A binder for this site on a bacterial adenylate/guanylate cyclase domain-containing protein must cover nonpolar surface without stranding the charged groups around it. The site is largely helical, with aliphatic side chains and tyrosines lying among glutamates and arginines, which give up their water at a cost unless they find a polar partner.

The target sequence is: MVFKNTISNEKTNRIVLFADLRDSTNILLNFEKGIYREADKSRDGEFTYEKFITDVHEAAYIELYLSHENTFAEIYGDGIMAVFPEDNGKYILENIYRLTTGMRRYNESFRDEILRPKIDMGCGITIGRVSFTYYAFDNRYHALGNAVHEAARIESLSKRYDARVLISQHFLNFIRGYVESDPRFSYRFIDNLVLYGFKEPVTLYELLLDNDPRFEIKKKTIPAYNEAYDRYCNRDWKGAKEIFLEIYREYGLGTGSIMANRCERLAKNEPLGSWNGIWDSSKK

The starting design, a minibinder of 65 residues, is: MSELEKEVIEFVIKKARKKVKFDNDDDDDDDDDVEKRIKRLEKAIKRNAKLLYFIFIDEYEEYKK

Folding the sequences together gives this model.
């Protein structure tokens, strides 16, 4: 009965967080090219990609596992998945803030002449029904349900939208009061879309943290981005594209580039009159 | 390792012991199996001391108040 106090066989609403290392493919390629050969050898043993990724996964797992008594966490593919009680929204804000602050401090703790891979994690967070099932073949519980897949899908979009922490509208509804009352946090609208493998659209936001060097820049773009998005929904793709491109050109925010390209494609291949701005992520 | 870093890592180890015991309360596993799980987690915490220090330092300082 491992995790008995944390786990219920009952399918309940839970907060699901999925986190994964950003740019892991490029980091692996850089290890293979020998780019990190000159890295500080003060650590035990040879510095390899496998050791690096294992260390990052262990540290992130430990932070999430220790966040609260009722937190379930597991390594899930190349990422970390955590499941929280529905009412733990404020603890999750503190977890993410602590994790991302620690990673930034760690990255900054090395001397400039030593090239090391940067630790940066993308996150996806949603709320939905989760059940826990015991699998005898590996002698442990697994978290199951569409919310688990939803969180992973949301996280996988974080790089595409040039975002660190993507959250669903459902999760934002639970935490809005905490975010708005604490100057460390803000949020920005990203998109309305149908996630791959899902039927119903989701509204995505980025949770903004003041430990992000681009925190103030991202906040500055909100009025222009929201205006561009409104134009996009109203089939003014030329006007929307211009605003989205200016966001990208002036601030370097890749969210603008992606949306400008979408506007260009829509102008060239106009959708049916029933189109309402919802993007189907299965279509590119 | 600085004295403050050692204090933070001990704080993380204490949290880990509590969590493992919470998860294994009323478990059929004997106390030796629980202690082995704790020791494995303590080893992982010590292997990752530098990163975990930066992650947990602010929580530790709040705990000291």
């Amino acid at each position: 009965m491992v995790f008995k106090n944390t786990i219920s066989n009952e399918k309940t609403n839970r907060i699901v967080l999925f986190a994964d290392l950003r740019d892991s493919t490029n980091i692996l390629l850089n290890f293979e090219k020998g780019i990190y050969r000159e890295a500080d050898k003060s650590r035990d043993g040879e510095f390899t990609y496998e050791k690096f990724i294992t260390d990052v996964h262990e540290a992130a797992y430990i932070e999430l596992y220790l966040s609260h008594e009722n937190t379930f966490a597991e390594i899930y593919g190349d990422g970390i998945m955590a499941v929280f009680p529905e009412d733990n929204g404020k603890y999750i804000l503190e977890n993410i803030y602590r994790l991302t602050t620690g990673m930034r401090r760690y990255n900054e703790s090395f001397r400039d002449e030593i090239l090391r891979p940067k630790i940066d994690m993308g996150c996806g967070i949603t709320i939905g029904r989760v059940s826990f099932t015991y699998y005898a073949f590996d002698n442990r519980y697994h978290a199951l349900g569409n919310a688990v897949h939803e969180a992973a899908r949301i996280e996988s979009l974080s790089k595409r939208y040039d975002a660190r922490v993507l959250i669903s509208q459902h999760f934002l509804n639970f935490i809005r009061g905490y975010v708005e009352s604490d100057p460390r946090f803000s949020y920005r609208f990203i998109d309305n879309l149908v996630l791959y493998g899902f039927k119903e659209p989701v509204t995505l936001y980025e949770l903004l943290l003041d430990n992000d060097p681009r925190f103030e820049i991202k906040k500055k773009t909100i009025p222009a981005y929201n205006e561009a998005y409104d134009r996009y929904c109203n089939r003014d793709w030329k006007g929307a594209k211009e605003i989205f491109l200016e966001i990208y050109r002036e601030y370097g925010l890749g969210t603008g580039s992606i949306m400008a390209n979408r506007c260009e494609r829509l102008a060239k291949n106009e959708p049916l009159g029933s189109w309402n701005g919802i993007w189907d992520s299965s279509k590119k | 390792m600085s004295e403050l870093e050692k204090e933070v890592i001990e704080f993380v180890i204490k949290k880990a012991r509590k969590k493992v015991k919470f998860d294994n309360d009323d478990d059929d596993d004997d106390d030796d199996d629980v202690e082995k799980r704790i020791k494995r987690l303590e080893k992982a915490i010590k292997r990752n001391a530098k990163l975990l220090y930066f992650i947990f330092i602010d929580e530790y300082e709040e705990y000291k108040k």

Every structure and outcome described here is computed, and none is measured.

The binder meets the target with two helices. From the first, K15, A16, K19, F22 and D23 address the region around target Y65, L66 and E69. From the second, L41, I45, L51, L52, F54, I55 and F56 supply nonpolar surface, while R47, D58 and E59 form salt bridges with target E58, R105 and R98, respectively. Each variant changes binder residues in the best design so far, called the incumbent, and is compared with it.

The first variant combines K19→Y, F22→H and F56→W, and is predicted to bind much more weakly. In the first helix, Y19 keeps the packing partners of the lysine but hydrogen-bonds to the backbone of target H68 in place of T71, while H22 loses target N5 and gains a hydrogen bond to E69. In the second helix, the larger W56 reaches target L66, but binder K15 loses that residue and binder I55 loses target G102. The added bulk may disturb the seating of both helices. The starting design remains the incumbent.

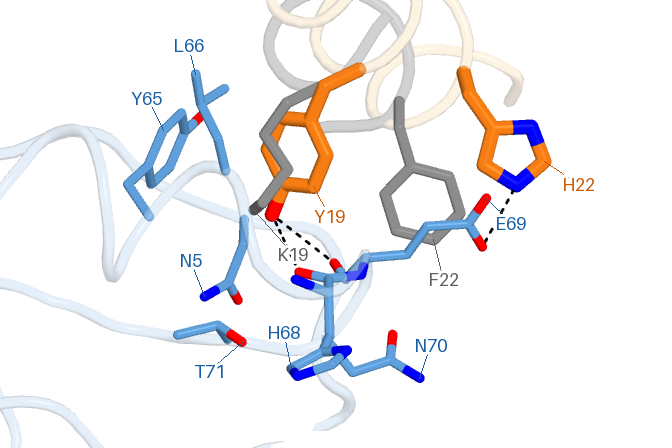
K19→Y and F22→H near target N5, Y65, H68, E69 and T71, with old side chains in gray, new ones in orange and target residues in blue. Throughout, dashed lines are the polar contacts of just the one model drawn; a bond that most other predictions lack is treated as absent in the text.

With D23→P, R37→L and F54→M, predicted affinity decreases. Proline removes the hydrogen bond from binder position 23 to target Y65 and, lacking an amide hydrogen, may also distort the first helix. M54 retains target G102, R105 and Y106 but misses S109, and nearby binder K50 loses its packing against target Y106 and F110. L37 only grazes target M1. None of the changes is kept.

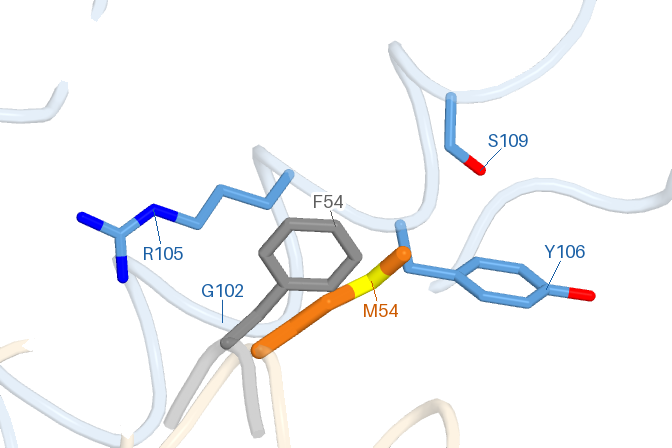
F54→M beside target G102, R105, Y106 and S109.

The combination of F22→Y, D26→Q and I57→L leaves predicted affinity about the same. Y22 still rests against target E69 but gives up N5, whereas Q26 turns a marginal contact with target K4 into steady packing. Binder position 57 merely brushes target R105 with either side chain. The gain and loss may offset each other, and the incumbent stands.

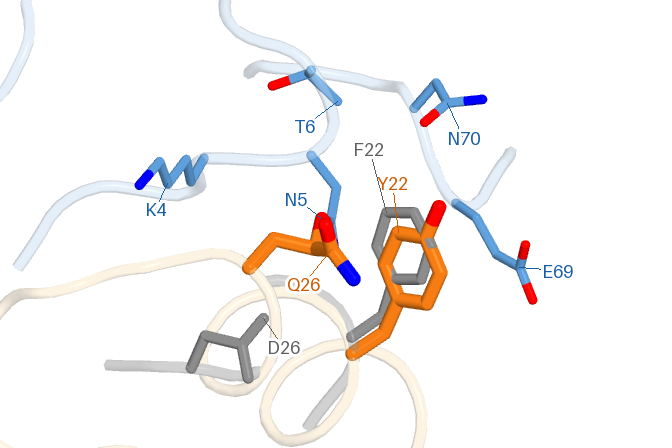
F22→Y and D26→Q with target K4, N5, E69 and N70.

A variant carrying D27→N, D28→G and L51→K is predicted to bind more tightly. In the second helix, L51 lies against target A59 and Y106; lysine keeps both and extends to M103 and I119. Its methylene chain can serve as nonpolar surface while reaching farther than leucine. Neither N27 nor G28, where the first helix gives way to a loop, makes a steady contact here, although removing their charges may ease repulsion within an aspartate-rich stretch. The contacts point to K51 without isolating it, and all three changes pass into the new incumbent.

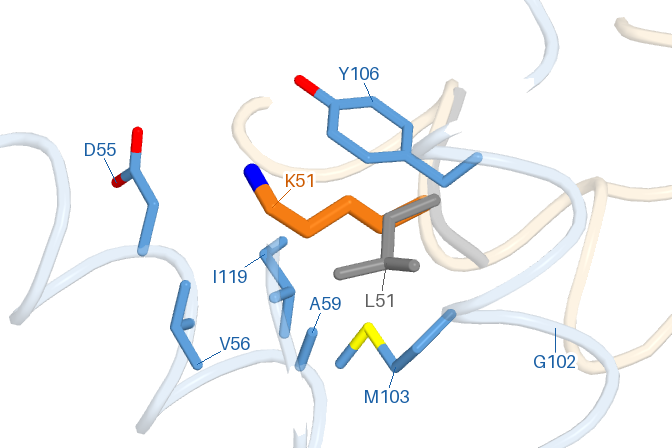
L51→K among target A59, M103, Y106 and I119.

Introducing L41→I, F54→Y and E59→F makes the design far less likely to bind, by the model. No reliable placement emerges, so only the old contacts of these second-helix residues can be read: L41 against target I62 and Y65, F54 over target G102 and Y106, and E59 paired with target R98. Phenylalanine cannot preserve that salt bridge, and the other changes alter closely packed shapes, but the responsible change is uncertain. The variant is discarded.

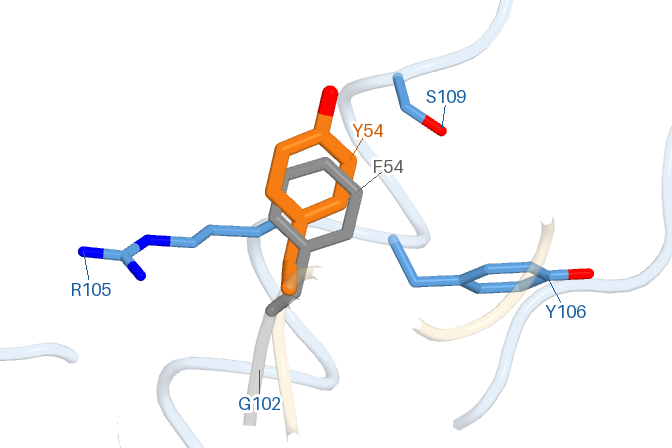
F54→Y with target G102, R105, Y106 and S109.

For K15→G, K19→Q and F54→K, predicted affinity decreases sharply, and the model cannot settle on a bound arrangement. In the incumbent, both lysines lie against target L66, and K19 also bonds to the backbone of target T71. Glycine removes a side chain and favors helices poorly, while glutamine shortens the reach of position 19. K54 would put a positive charge where an aromatic ring meets target R105. Any of these could contribute, and none is carried forward.

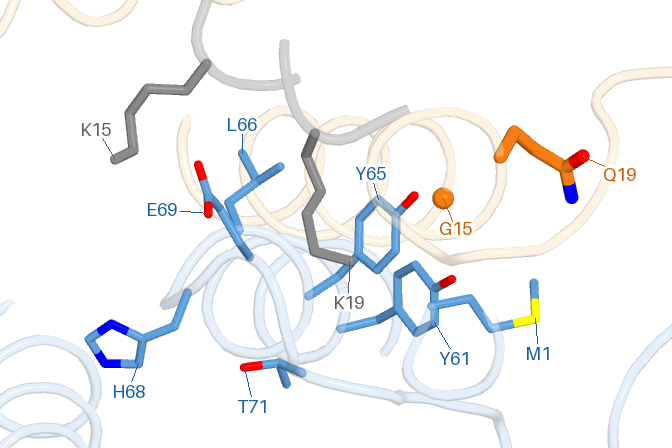
K19→Q and K15→G, with the variant laid onto the incumbent's pose, near target Y65, L66, E69 and T71.

After K21→N, F22→V and I57→V, the design is about as likely to bind as the incumbent, by the model. Binder position 21 has no steady contact before or after, and position 57 stays at the fringe of target R105. V22 only skims target M1 and E69, suggesting that the packing of phenylalanine against E69 contributes little. The incumbent is retained.

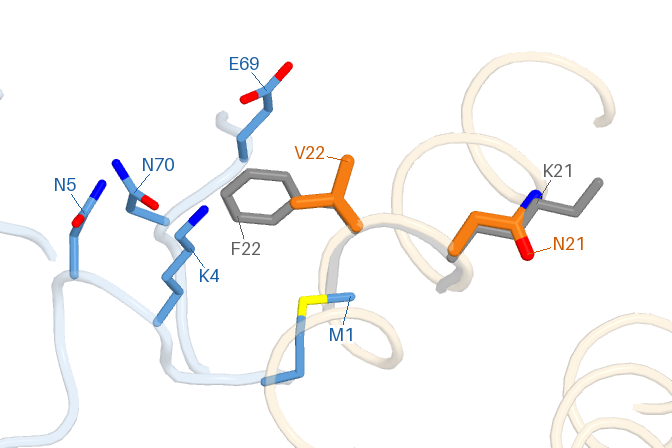
F22→V and K21→N near target M1, N5, E69 and N70.

Together, F22→G, K51→L and I55→V give a design predicted to bind far more weakly. Restoring leucine forfeits target M103 and I119, which supports a role for the reach of lysine. The shorter V55 keeps target E63 and R98 but loses G102. In the first helix, G22 has no steady contact, K19 lets go of target E69 and T71, and V20 leaves target Y65. With losses on both helices, the reversion cannot take sole blame. All three changes are dropped.

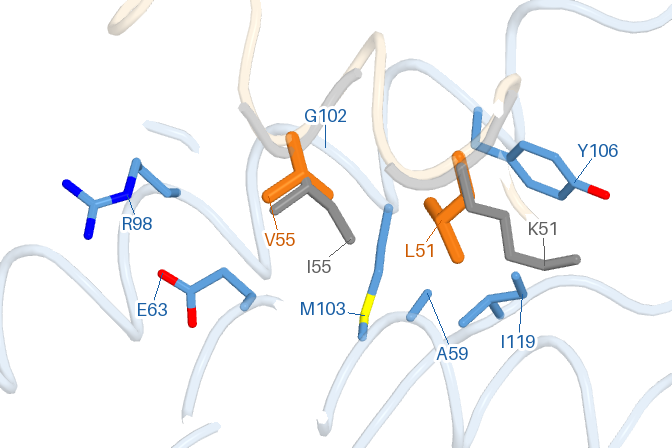
K51→L and I55→V with target A59, E63, R98, G102, M103, Y106 and I119.

The set K15→R, L41→E and N48→D is much less likely to bind, by the model, and yields no trustworthy complex. Binder N48 ordinarily sits against target D55 and A59 and hydrogen-bonds to E58; aspartate would replace its donor group with a negative charge between two acids. E41 would likewise bring a carboxylate to target I62 and Y65. Both seem likelier causes than R15, which conserves the charge beside target L66. The incumbent is unchanged.

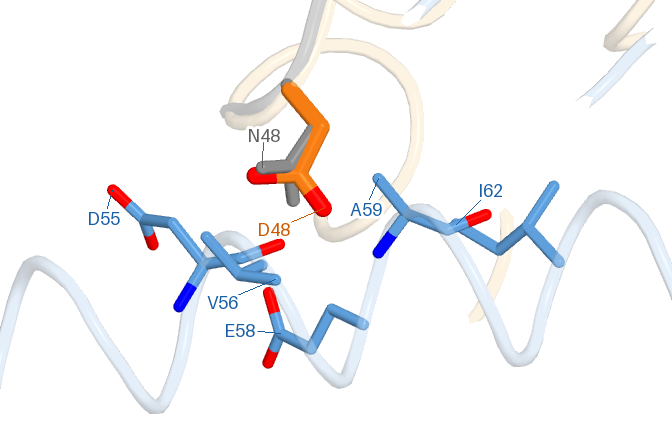
N48→D, with the variant laid onto the incumbent's pose, beside target D55, E58, A59 and I62.

With F22→Y, D26→N and V34→T, predicted affinity increases. Y22 keeps target E69, adds V2 and hydrogen-bonds to N70, while position 26 trades a glancing contact with target K4 for packing against V2. Binder K19 gains a hydrogen bond to the backbone of target E69, and position 34 remains without a steady contact. The first helix thus appears better fastened to the target's loops. Because Y22 also occurs in an earlier, neutral variant, any benefit from it probably depends on its surroundings. This variant becomes the incumbent.

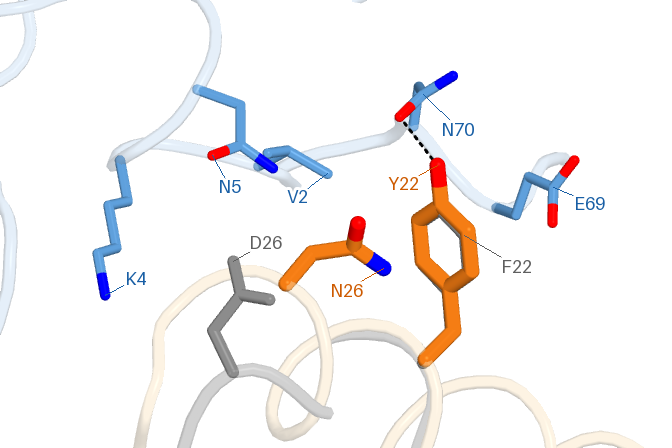
F22→Y and D26→N with target V2, K4, E69 and N70.

Applying N26→D, L52→I and F56→I causes a large decrease in predicted affinity, leaving the binder without a dependable position. The first change returns a charge to the residue that meets target V2. In the second helix, L52 covers target A59 and I62, and F56 spans target E63, L66 and R98. Isoleucine branches close to the backbone and may reproduce neither shape, particularly the broad ring. The changes are not kept.

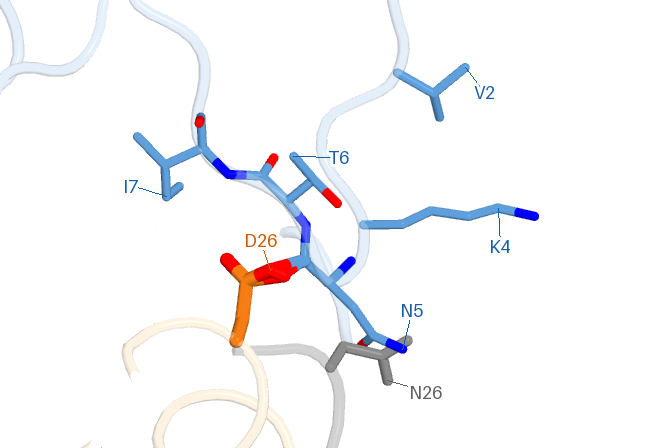
N26→D near target V2, K4 and N5.

The variant with D23→N, L41→F and L52→I is predicted to bind more weakly. N23 keeps the hydrogen bond to target Y65 but loses that to the backbone of M1. F41 adds target Y61, yet binder V20 loses target Y65 and binder N48 loses target A59, perhaps because the ring shifts the helices. I52 retains the partners of leucine, which suggests that it does not alone explain the preceding result. The incumbent stays.

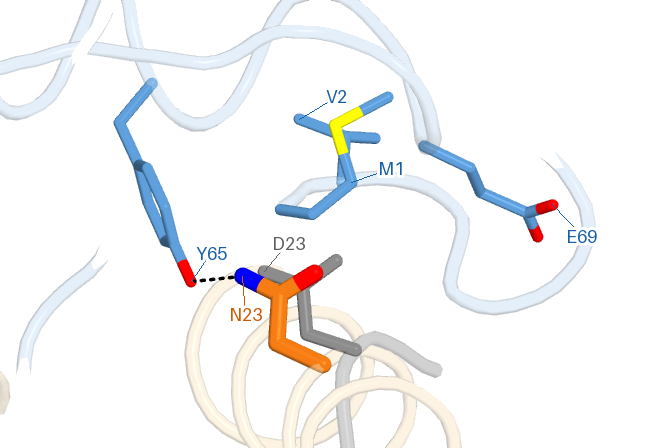
D23→N with target M1, V2, Y65 and E69.

Combining Y22→V, D23→E and K51→R makes binding far less likely, by the model. R51 gains a salt bridge to target D55 and a hydrogen bond to Y106, but loses I119. V22 gives up target V2 and N70, and E23 keeps target Y65 while losing M1. Valine is tolerated earlier in place of F22, but here it displaces a tyrosine with more to lose. The new polar contacts apparently do not repay these losses, and the variant is set aside.

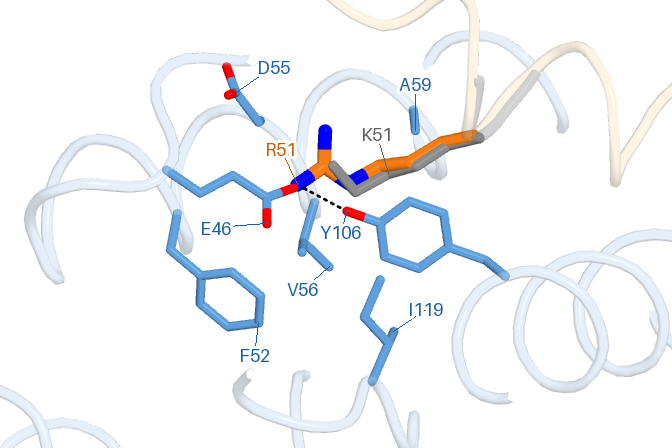
K51→R among target D55, A59, Y106 and I119.

On making K15→I, Y22→R and R47→Y, predicted affinity decreases greatly. I15 still meets target L66. R22 forms a salt bridge with target E69 at the expense of V2 and N70. Y47 relieves the close approach of like charges between binder R47 and the target's own K51, but sacrifices the salt bridge to target E58. That pairing may be worth more than the repulsion costs, although the change at position 22 confounds the comparison. The incumbent is kept.

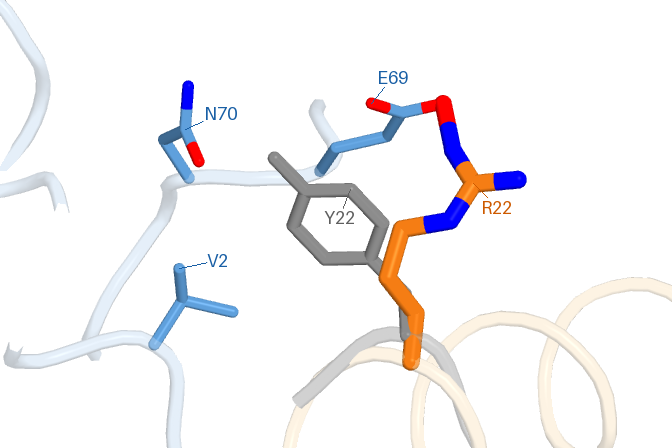
Y22→R beside target V2, E69 and N70.

A variant bearing V20→T, L41→A and A44→L is predicted to bind much more weakly. T20 loses target Y65, and A41 is too short to reach either I62 or Y65. L44 presses against target E58, which alanine scarcely meets, while binder N48 loses its hydrogen bond to that glutamate and binder F56 loses target R98. The variant seems to uncover a nonpolar patch while crowding a polar one, and it is not adopted.

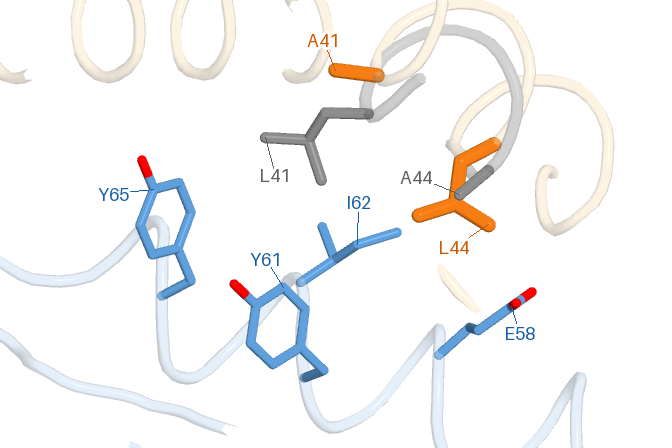
A44→L and L41→A with target E58, Y61, I62 and Y65.

The best design overall is therefore the tenth variant, which carries F22→Y, D26→N, D27→N, D28→G, V34→T and L51→K. It is predicted to bind far more tightly than the starting design, and its interface is modelled with confidence.

Its sequence is: MSELEKEVIEFVIKKARKKVKYDNDNNGDDDDDTEKRIKRLEKAIKRNAKKLYFIFIDEYEEYKK

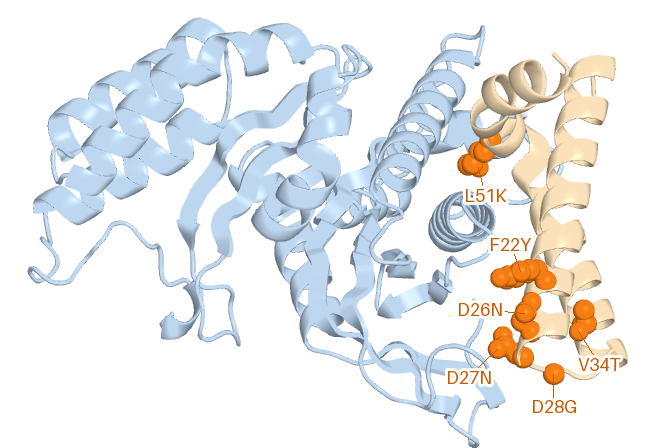
The whole final complex, with the target in pale blue, the binder in pale orange and side chains that differ from the start as orange spheres.

The predictions favor a binder whose second helix covers target A59, I62 and Y65 with aliphatic side chains, namely L41, I45 and L52. Farther along, binder F54 and I55 cover target G102 and its neighbors, F56 spans target E63, L66 and R98, and the long, unbranched K51 reaches target I119. Complementary polar groups border this core: binder R47 and the neutral donor N48 meet target E58, K50 meets target S109, and the acidic D58 and E59 meet target R105 and R98.

In the first helix, the favored arrangement has K15, A16 and V20 against target Y65 and L66, K19 bonded to the target's loop backbone, and D23 bonded to target M1 and Y65. Uncharged polar residues complete the edge: Y22 reaches target N70, N26 rests on target V2, and N27 in the final complex bonds to the backbone of target M1, F3 and K4. Binder positions 21 and 57 appear tolerant. Although the changes always come in groups, the predictions argue against acids at binder positions 41 and 48, shortened core side chains, glycine or proline at contacting helical positions, and new contacts bought at the cost of established packing or salt bridges.